Biochemist: The target is the PH domain of human Pleckstrin homology-like domain family A member 2.

Target sequence: VLREGELEKRSDSLFQLWKKKRGVLTSDRLSLFPASPRARPKELRFHSILKVDCVERTGKYVYFTIVTTDHKEIDFRCAGESCWNAAIALALI

Starting minibinder: SNSYWEAMSEELYNVIMKRINELKKQGLSSQVKEVIKRARSRLEEAIKGMSKEDAEALEKILKKLKQLQ

Co-folded model of the target and the binder:
Amino acid sequence: VLREGELEKRSDSLFQLWKKKRGVLTSDRLSLFPASPRARPKELRFHSILKVDCVERTGKYVYFTIVTTDHKEIDFRCAGESCWNAAIALALI
Amino acid sequence: SNSYWEAMSEELYNVIMKRINELKKQGLSSQVKEVIKRARSRLEEAIKGMSKEDAEALEKILKKLKQLQ
């Protein structure tokens, strides 16, 4: 485990709400565990990630988008000090 | 804090240089260039969202990689 902690993923729903996830970063994937035990975890394997693009940095949040190899865009935000975008980008090396 | 990113950057640089040195032993110079290019790109992605203070350690690694080219 390279990193474990909290970040938020933008929901695919009509309202596009930010949902808290427990992120687990390993050598080959990013796993996202939802707060609800009824929801299924999601995985992003590194071979499916094209880039990590920081789109905005505010005083509280860093907003970043993971672009997949099939060109889907997954929007995230995290506390600025947590630097999840940097950790993921470096793990992709 | 800076000590976290300093330790991470040192480990990362060692891993990158190990890959480079192995490829050089095999005479695979085009693959050496691709490793450096990929590492520089990922470092730039990482730095973009960081504060200046946190980015300093990664900027040093980026500078070292630029000097290899």

Structural biologist: All structures and outcomes here are computed predictions, not assay measurements.

Biochemist: The first round changes the binder's glutamate 45 to glutamine. What happens?

Structural biologist: It is predicted to boost binding. In the binder's second helix, Glu45 rests against the target's Lys51. Glutamine keeps that contact and adds a hydrogen bond to the backbone of target Val52, plausibly because its amide can donate a hydrogen where a carboxylate cannot. This design becomes the template for further changes.

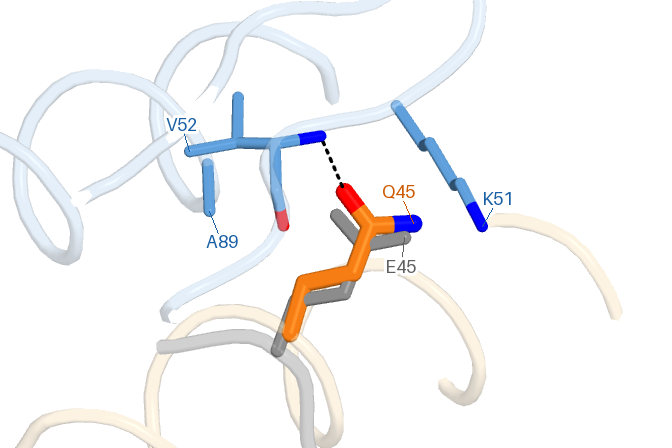
Glutamate 45 to glutamine, with the old side chain gray, the new one orange, and target Lys51, Val52 and Ala89 blue. The close-ups each come from a single predicted structure, whose polar contacts are dashed; only those that persist from model to model count as bonds in the text.

Biochemist: What about methionine 50 to aspartate?

Structural biologist: That is expected to hurt badly. Met50, in a binder loop, lies against target Ala86, and the variant has no reliable placement on the target. A short, charged side chain probably suits this nonpolar contact poorly. Met50 stays.

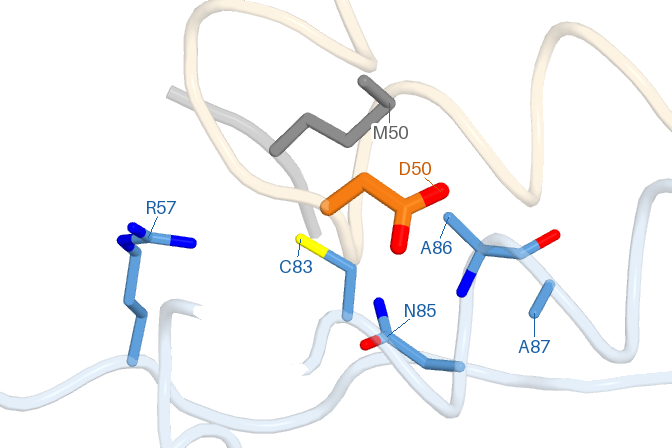
Methionine 50 to aspartate, overlaid on the template's pose, near target Cys83, Ala86 and Ala87.

Biochemist: And arginine 19 to aspartate with alanine 39 to methionine?

Structural biologist: The pair makes a far poorer predicted binder and is dropped. Arg19, in the binder's first helix, hydrogen-bonds to the backbone of target Ile93, which Ala39 grazes from the second helix. The new arrangement is uncertain. Aspartate may lose the bond, or methionine may crowd Ile93, but the effects cannot be separated.

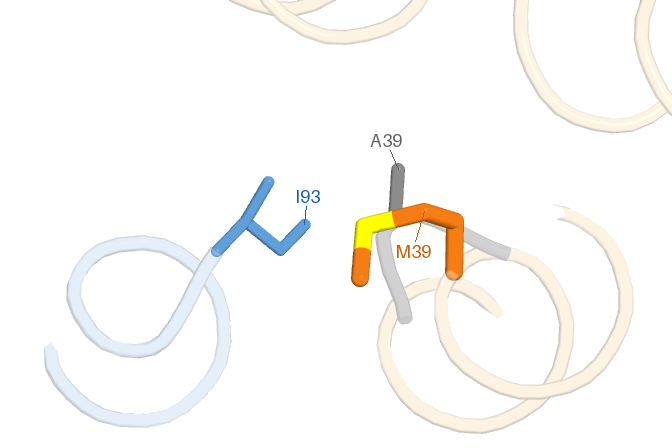
Alanine 39 to methionine beside target Ile93.

Biochemist: How does arginine 42 to isoleucine fare?

Structural biologist: It underperforms in silico. From the binder's second helix, Arg42 hydrogen-bonds to the target's Leu50 backbone and leans on Leu92 and Ile93. Isoleucine finds nonpolar contacts with target Ala89, Leu90 and Ile93 but cannot make that bond. Binder Arg38 also loses its bond to the Leu92 backbone, and Gln45 loses hold of target Lys51 and Val52. The new packing apparently cannot compensate, so arginine stays.

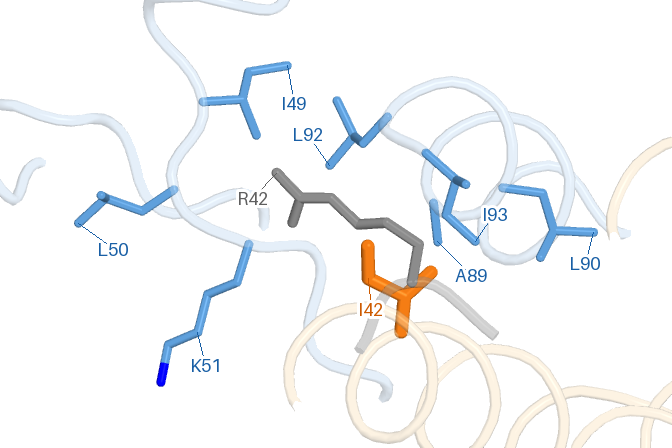
Arginine 42 to isoleucine among target Leu50, Ala89, Leu90, Leu92 and Ile93.

Biochemist: What of arginine 42 to methionine plus glycine 49 to serine?

Structural biologist: Together they are predicted to destabilize the complex severely, and neither is kept. In the template, Gly49 ends the second helix and hydrogen-bonds through its backbone to target Arg57. Methionine could not reproduce Arg42's side-chain hydrogen bond, but with two changes and no dependable geometry, the blame is unclear.

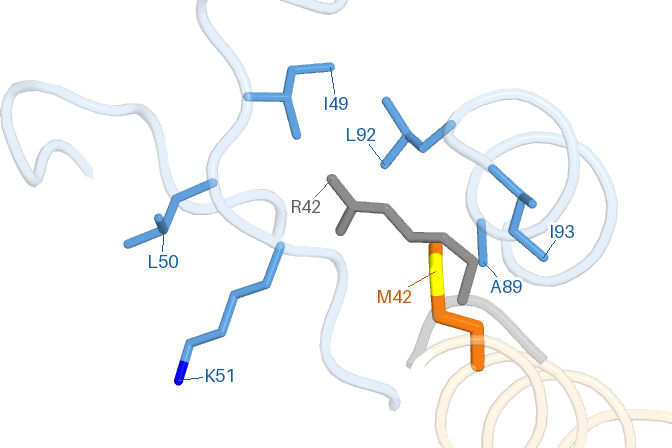
Arginine 42 to methionine near target Leu50, Leu92 and Ile93.

Biochemist: What does alanine 46 to serine do?

Structural biologist: It is predicted to diminish binding sharply. Ala46, on the binder's second helix, nestles against Ala86 and Leu90 on a target helix. With serine, no clear binding arrangement emerges. I infer that a hydroxyl is costly to bury in this nonpolar spot. The template keeps alanine.

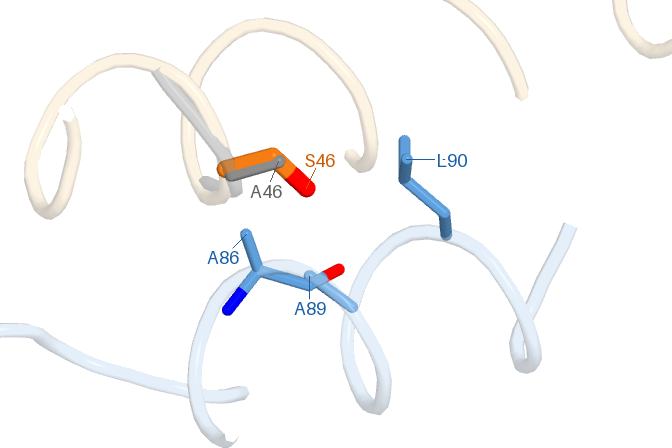
Alanine 46 to serine, overlaid on the template's pose, with target Ala86, Ala89 and Leu90.

Biochemist: And arginine 42 to tryptophan?

Structural biologist: That is a much poorer predicted binder, so it is set aside. Its position on the target is unresolved. A broad, rigid ring probably cannot imitate arginine, which lies along target Leu92 and Ile93 while reaching the Leu50 backbone with its polar tip.

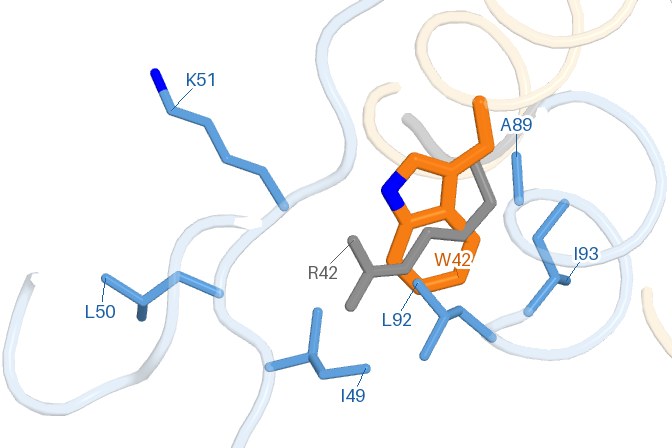
Arginine 42 to tryptophan beside target Leu50, Leu92 and Ile93.

Biochemist: This round changes lysine 48 to valine. How does it compare?

Structural biologist: It underperforms the template by a wide margin in silico. Lys48, in the binder's second helix, forms a salt bridge with Asp53 on a target strand, and both touches neighboring Cys54 and hydrogen-bonds to its backbone. Valine retains only the packing against Cys54. Losing the polar interactions likely explains the drop, and lysine stays.

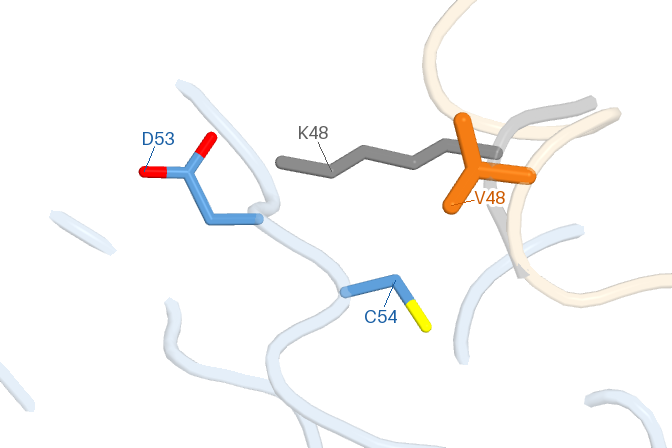
Lysine 48 to valine with target Asp53 and Cys54.

Biochemist: What about isoleucine 16 to methionine?

Structural biologist: The change is expected to hurt and is not kept. Either side chain reaches target Ile93 from the binder's first helix, so the contacts do not explain the difference. Perhaps the more flexible methionine costs more to hold in place.

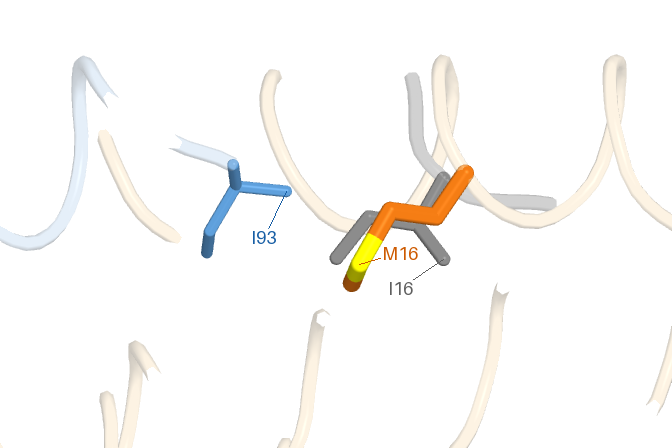
Isoleucine 16 to methionine next to target Ile93.

Biochemist: And alanine 39 to lysine together with alanine 46 to valine?

Structural biologist: They are predicted to diminish binding greatly, so both alanines remain. The variant cannot be placed reliably. Valine may be too bulky where Ala46 meets target Ala86 and Leu90, and lysine may bring a charge near target Ile93. Either could be responsible.

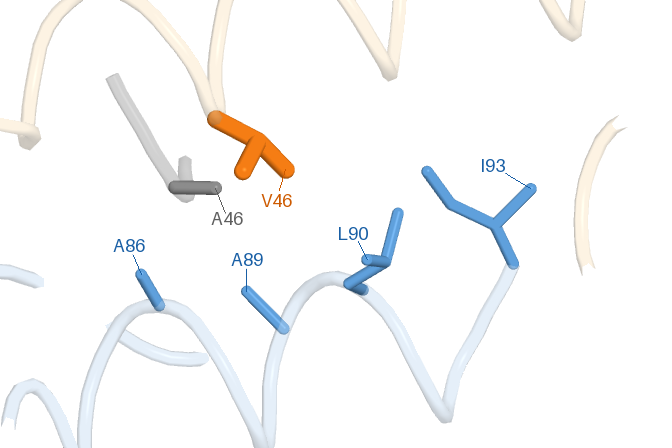
Alanine 46 to valine among target Ala86, Ala89, Leu90 and Ile93.

Biochemist: How does leucine 12 to tryptophan turn out?

Structural biologist: It is predicted to destabilize the complex markedly. Leu12, on the binder's first helix, makes a hydrophobic contact with target Ile93. Tryptophan is also hydrophobic, so its size or shape may be the problem, although its contacts are too uncertain to read. The template is unchanged.

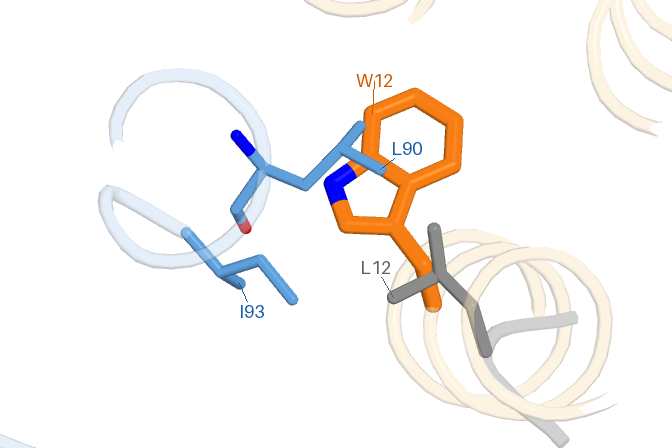
Leucine 12 to tryptophan near target Leu90 and Ile93.

Biochemist: What follows from tryptophan 5 to methionine?

Structural biologist: A far poorer predicted binder, which is discarded. Trp5 sits early in the binder's first helix, against target Cys83. The variant settles into no convincing pose, possibly because a slender methionine cannot replace the ring's broad surface.

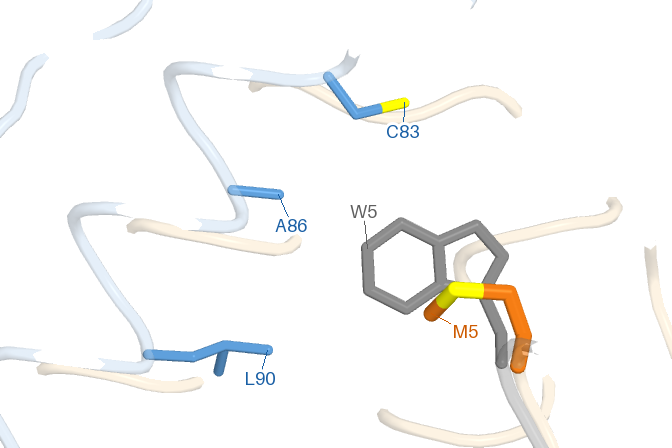
Tryptophan 5 to methionine, overlaid on the template's pose, with target Cys83, Ala86 and Leu90.

Biochemist: And lysine 48 to tryptophan with methionine 50 to tryptophan?

Structural biologist: That combination is expected to hurt greatly and is not carried forward. Tryptophan cannot make Lys48's salt bridge to target Asp53, and a ring at binder position 50 may crowd target Ala86. No trustworthy structure emerges, and neither change can be singled out.

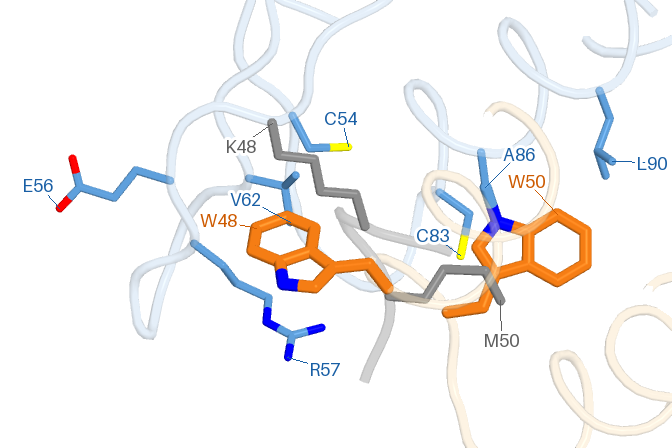
Lysine 48 to tryptophan and methionine 50 to tryptophan near target Cys54, Arg57, Cys83 and Ala86.

Biochemist: What does glutamate 11 to lysine do?

Structural biologist: It outperforms the template in silico, so Lys11 joins Gln45 in the new one. Neither residue at this first-helix position touches the target consistently, leaving the gain unexplained by contacts. Reversing the charge might alter longer-range electrostatics or interactions within the binder.

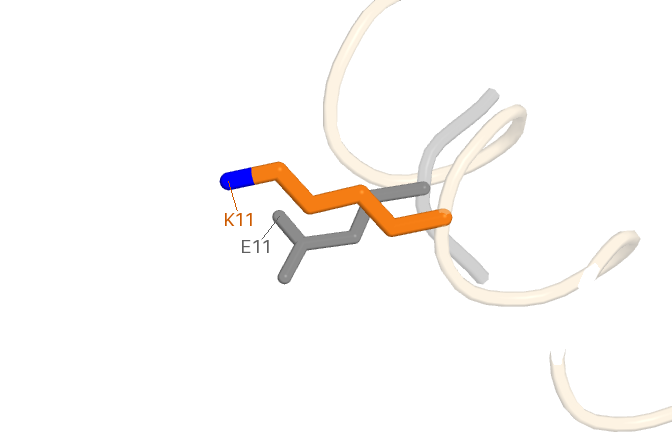
Glutamate 11 to lysine, with no target residue close enough to be drawn.

Biochemist: How about glycine 49 to serine on its own?

Structural biologist: It is predicted to diminish binding steeply, so glycine stays. The pose is too uncertain to tell whether the backbone bond to target Arg57 survives. This position may need glycine's small size or backbone freedom. Serine could therefore account for much of the earlier loss alongside arginine 42 to methionine, though that does not clear the methionine.

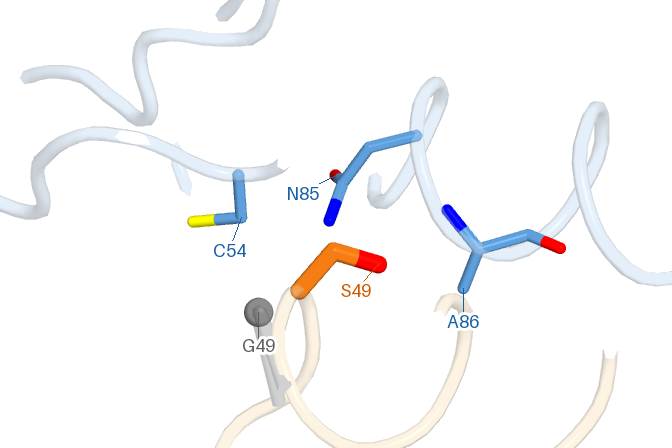
Glycine 49 to serine, overlaid on the template's pose, near target Cys54, Asn85 and Ala86.

Biochemist: And lysine 48 to glutamine?

Structural biologist: This is a poorer predicted binder. Glutamine preserves the packing and backbone bond with target Cys54, but the salt bridge to Asp53 becomes an ordinary hydrogen bond. Taken with valine's larger loss, that suggests both hydrogen bonding and positive charge matter here. The template keeps Lys48.

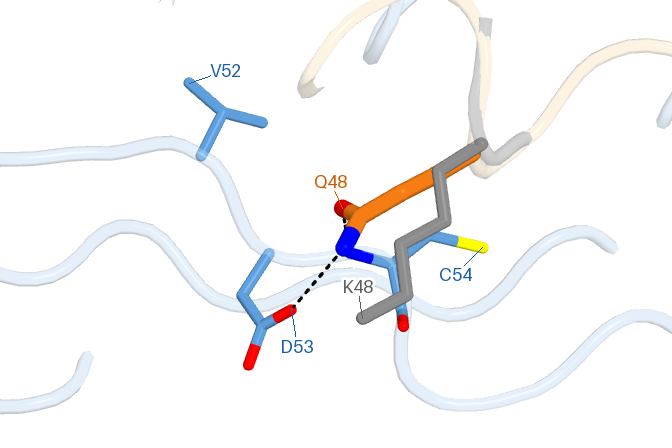
Lysine 48 to glutamine with target Val52, Asp53 and Cys54.

Biochemist: What about leucine 12 to valine plus arginine 19 to lysine?

Structural biologist: The pair is expected to help, and both enter the template. Val12 contacts target Leu90, whereas leucine meets Ile93, and Lys19 preserves the bond to the Ile93 backbone. Binder Trp5 also gains contact with target Ala86. The first helix may sit more snugly, but neither change can take the credit alone.

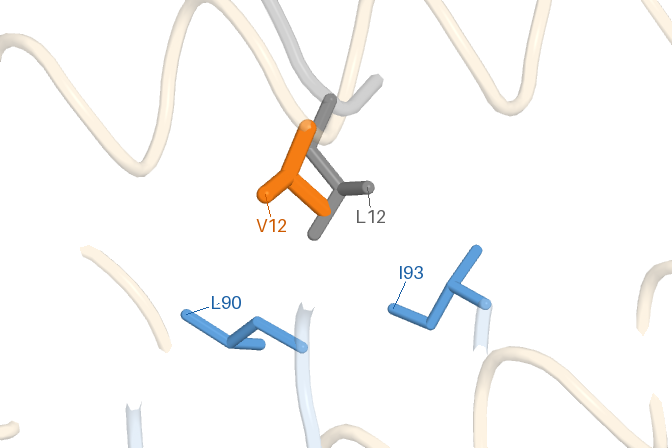
Leucine 12 to valine beside target Leu90 and Ile93.

Biochemist: And arginine 42 to tyrosine with leucine 58 to tryptophan?

Structural biologist: They underperform severely in silico, and neither is adopted. Leu58, in the binder's third helix, rests on target Leu90. With the variant's placement unresolved, I can only suggest that tryptophan crowds that contact, or that tyrosine fails to replace arginine's bond to the target's Leu50 backbone.

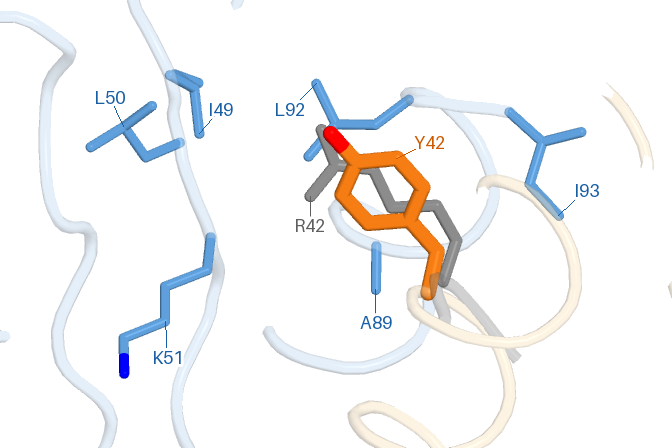
Arginine 42 to tyrosine, overlaid on the template's pose, near target Leu50, Leu92 and Ile93.

Biochemist: Which design is best overall?

Structural biologist: The one combining glutamate 11 to lysine, leucine 12 to valine, arginine 19 to lysine and glutamate 45 to glutamine. It is a far better predicted binder than the starting design, with a confidently modelled interface.

Final sequence: SNSYWEAMSEKVYNVIMKKINELKKQGLSSQVKEVIKRARSRLEQAIKGMSKEDAEALEKILKKLKQLQ

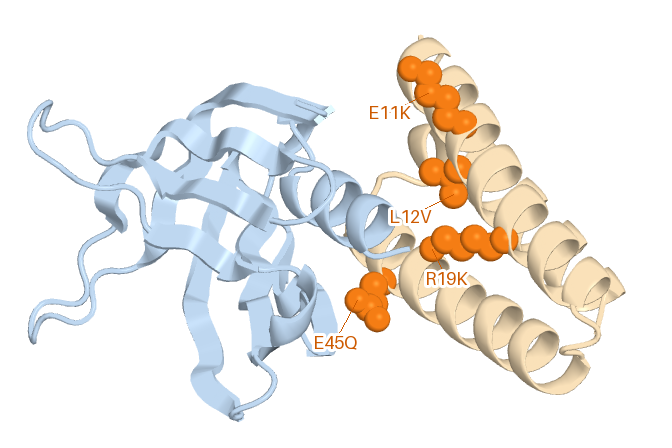
The final complex, with the target pale blue, the binder pale orange, and side chains that differ from the start as orange spheres.

Biochemist: So what does this target want from a binder?

Structural biologist: The predictions favor a closely fitted nonpolar surface over target Cys83, Ala86, Leu90 and Ile93. The binder supplies a large aromatic at Trp5, branched side chains at Val12, Ile16 and Leu58, a small methyl group at Ala46 and a flexible hydrophobic chain at Met50.

Beside that patch, they favor hydrogen-bond donors facing the target's backbone: binder Arg42 to Leu50, Gln45 to Val52, Lys48 to Cys54 and Lys19 to Ile93. Lys48 also pairs its charge with target Asp53. Binder Tyr4 hydrogen-bonds to target Arg3 in the final model, though no round tests its importance. Glycine is preferred to serine at binder position 49, and lysine to glutamate at 11.

The predictions argue against replacing the binder's Arg42, neutralizing Lys48, putting polar groups at 46 or 50, placing a bulky ring at 12, or trading Trp5 or Ile16 for methionine.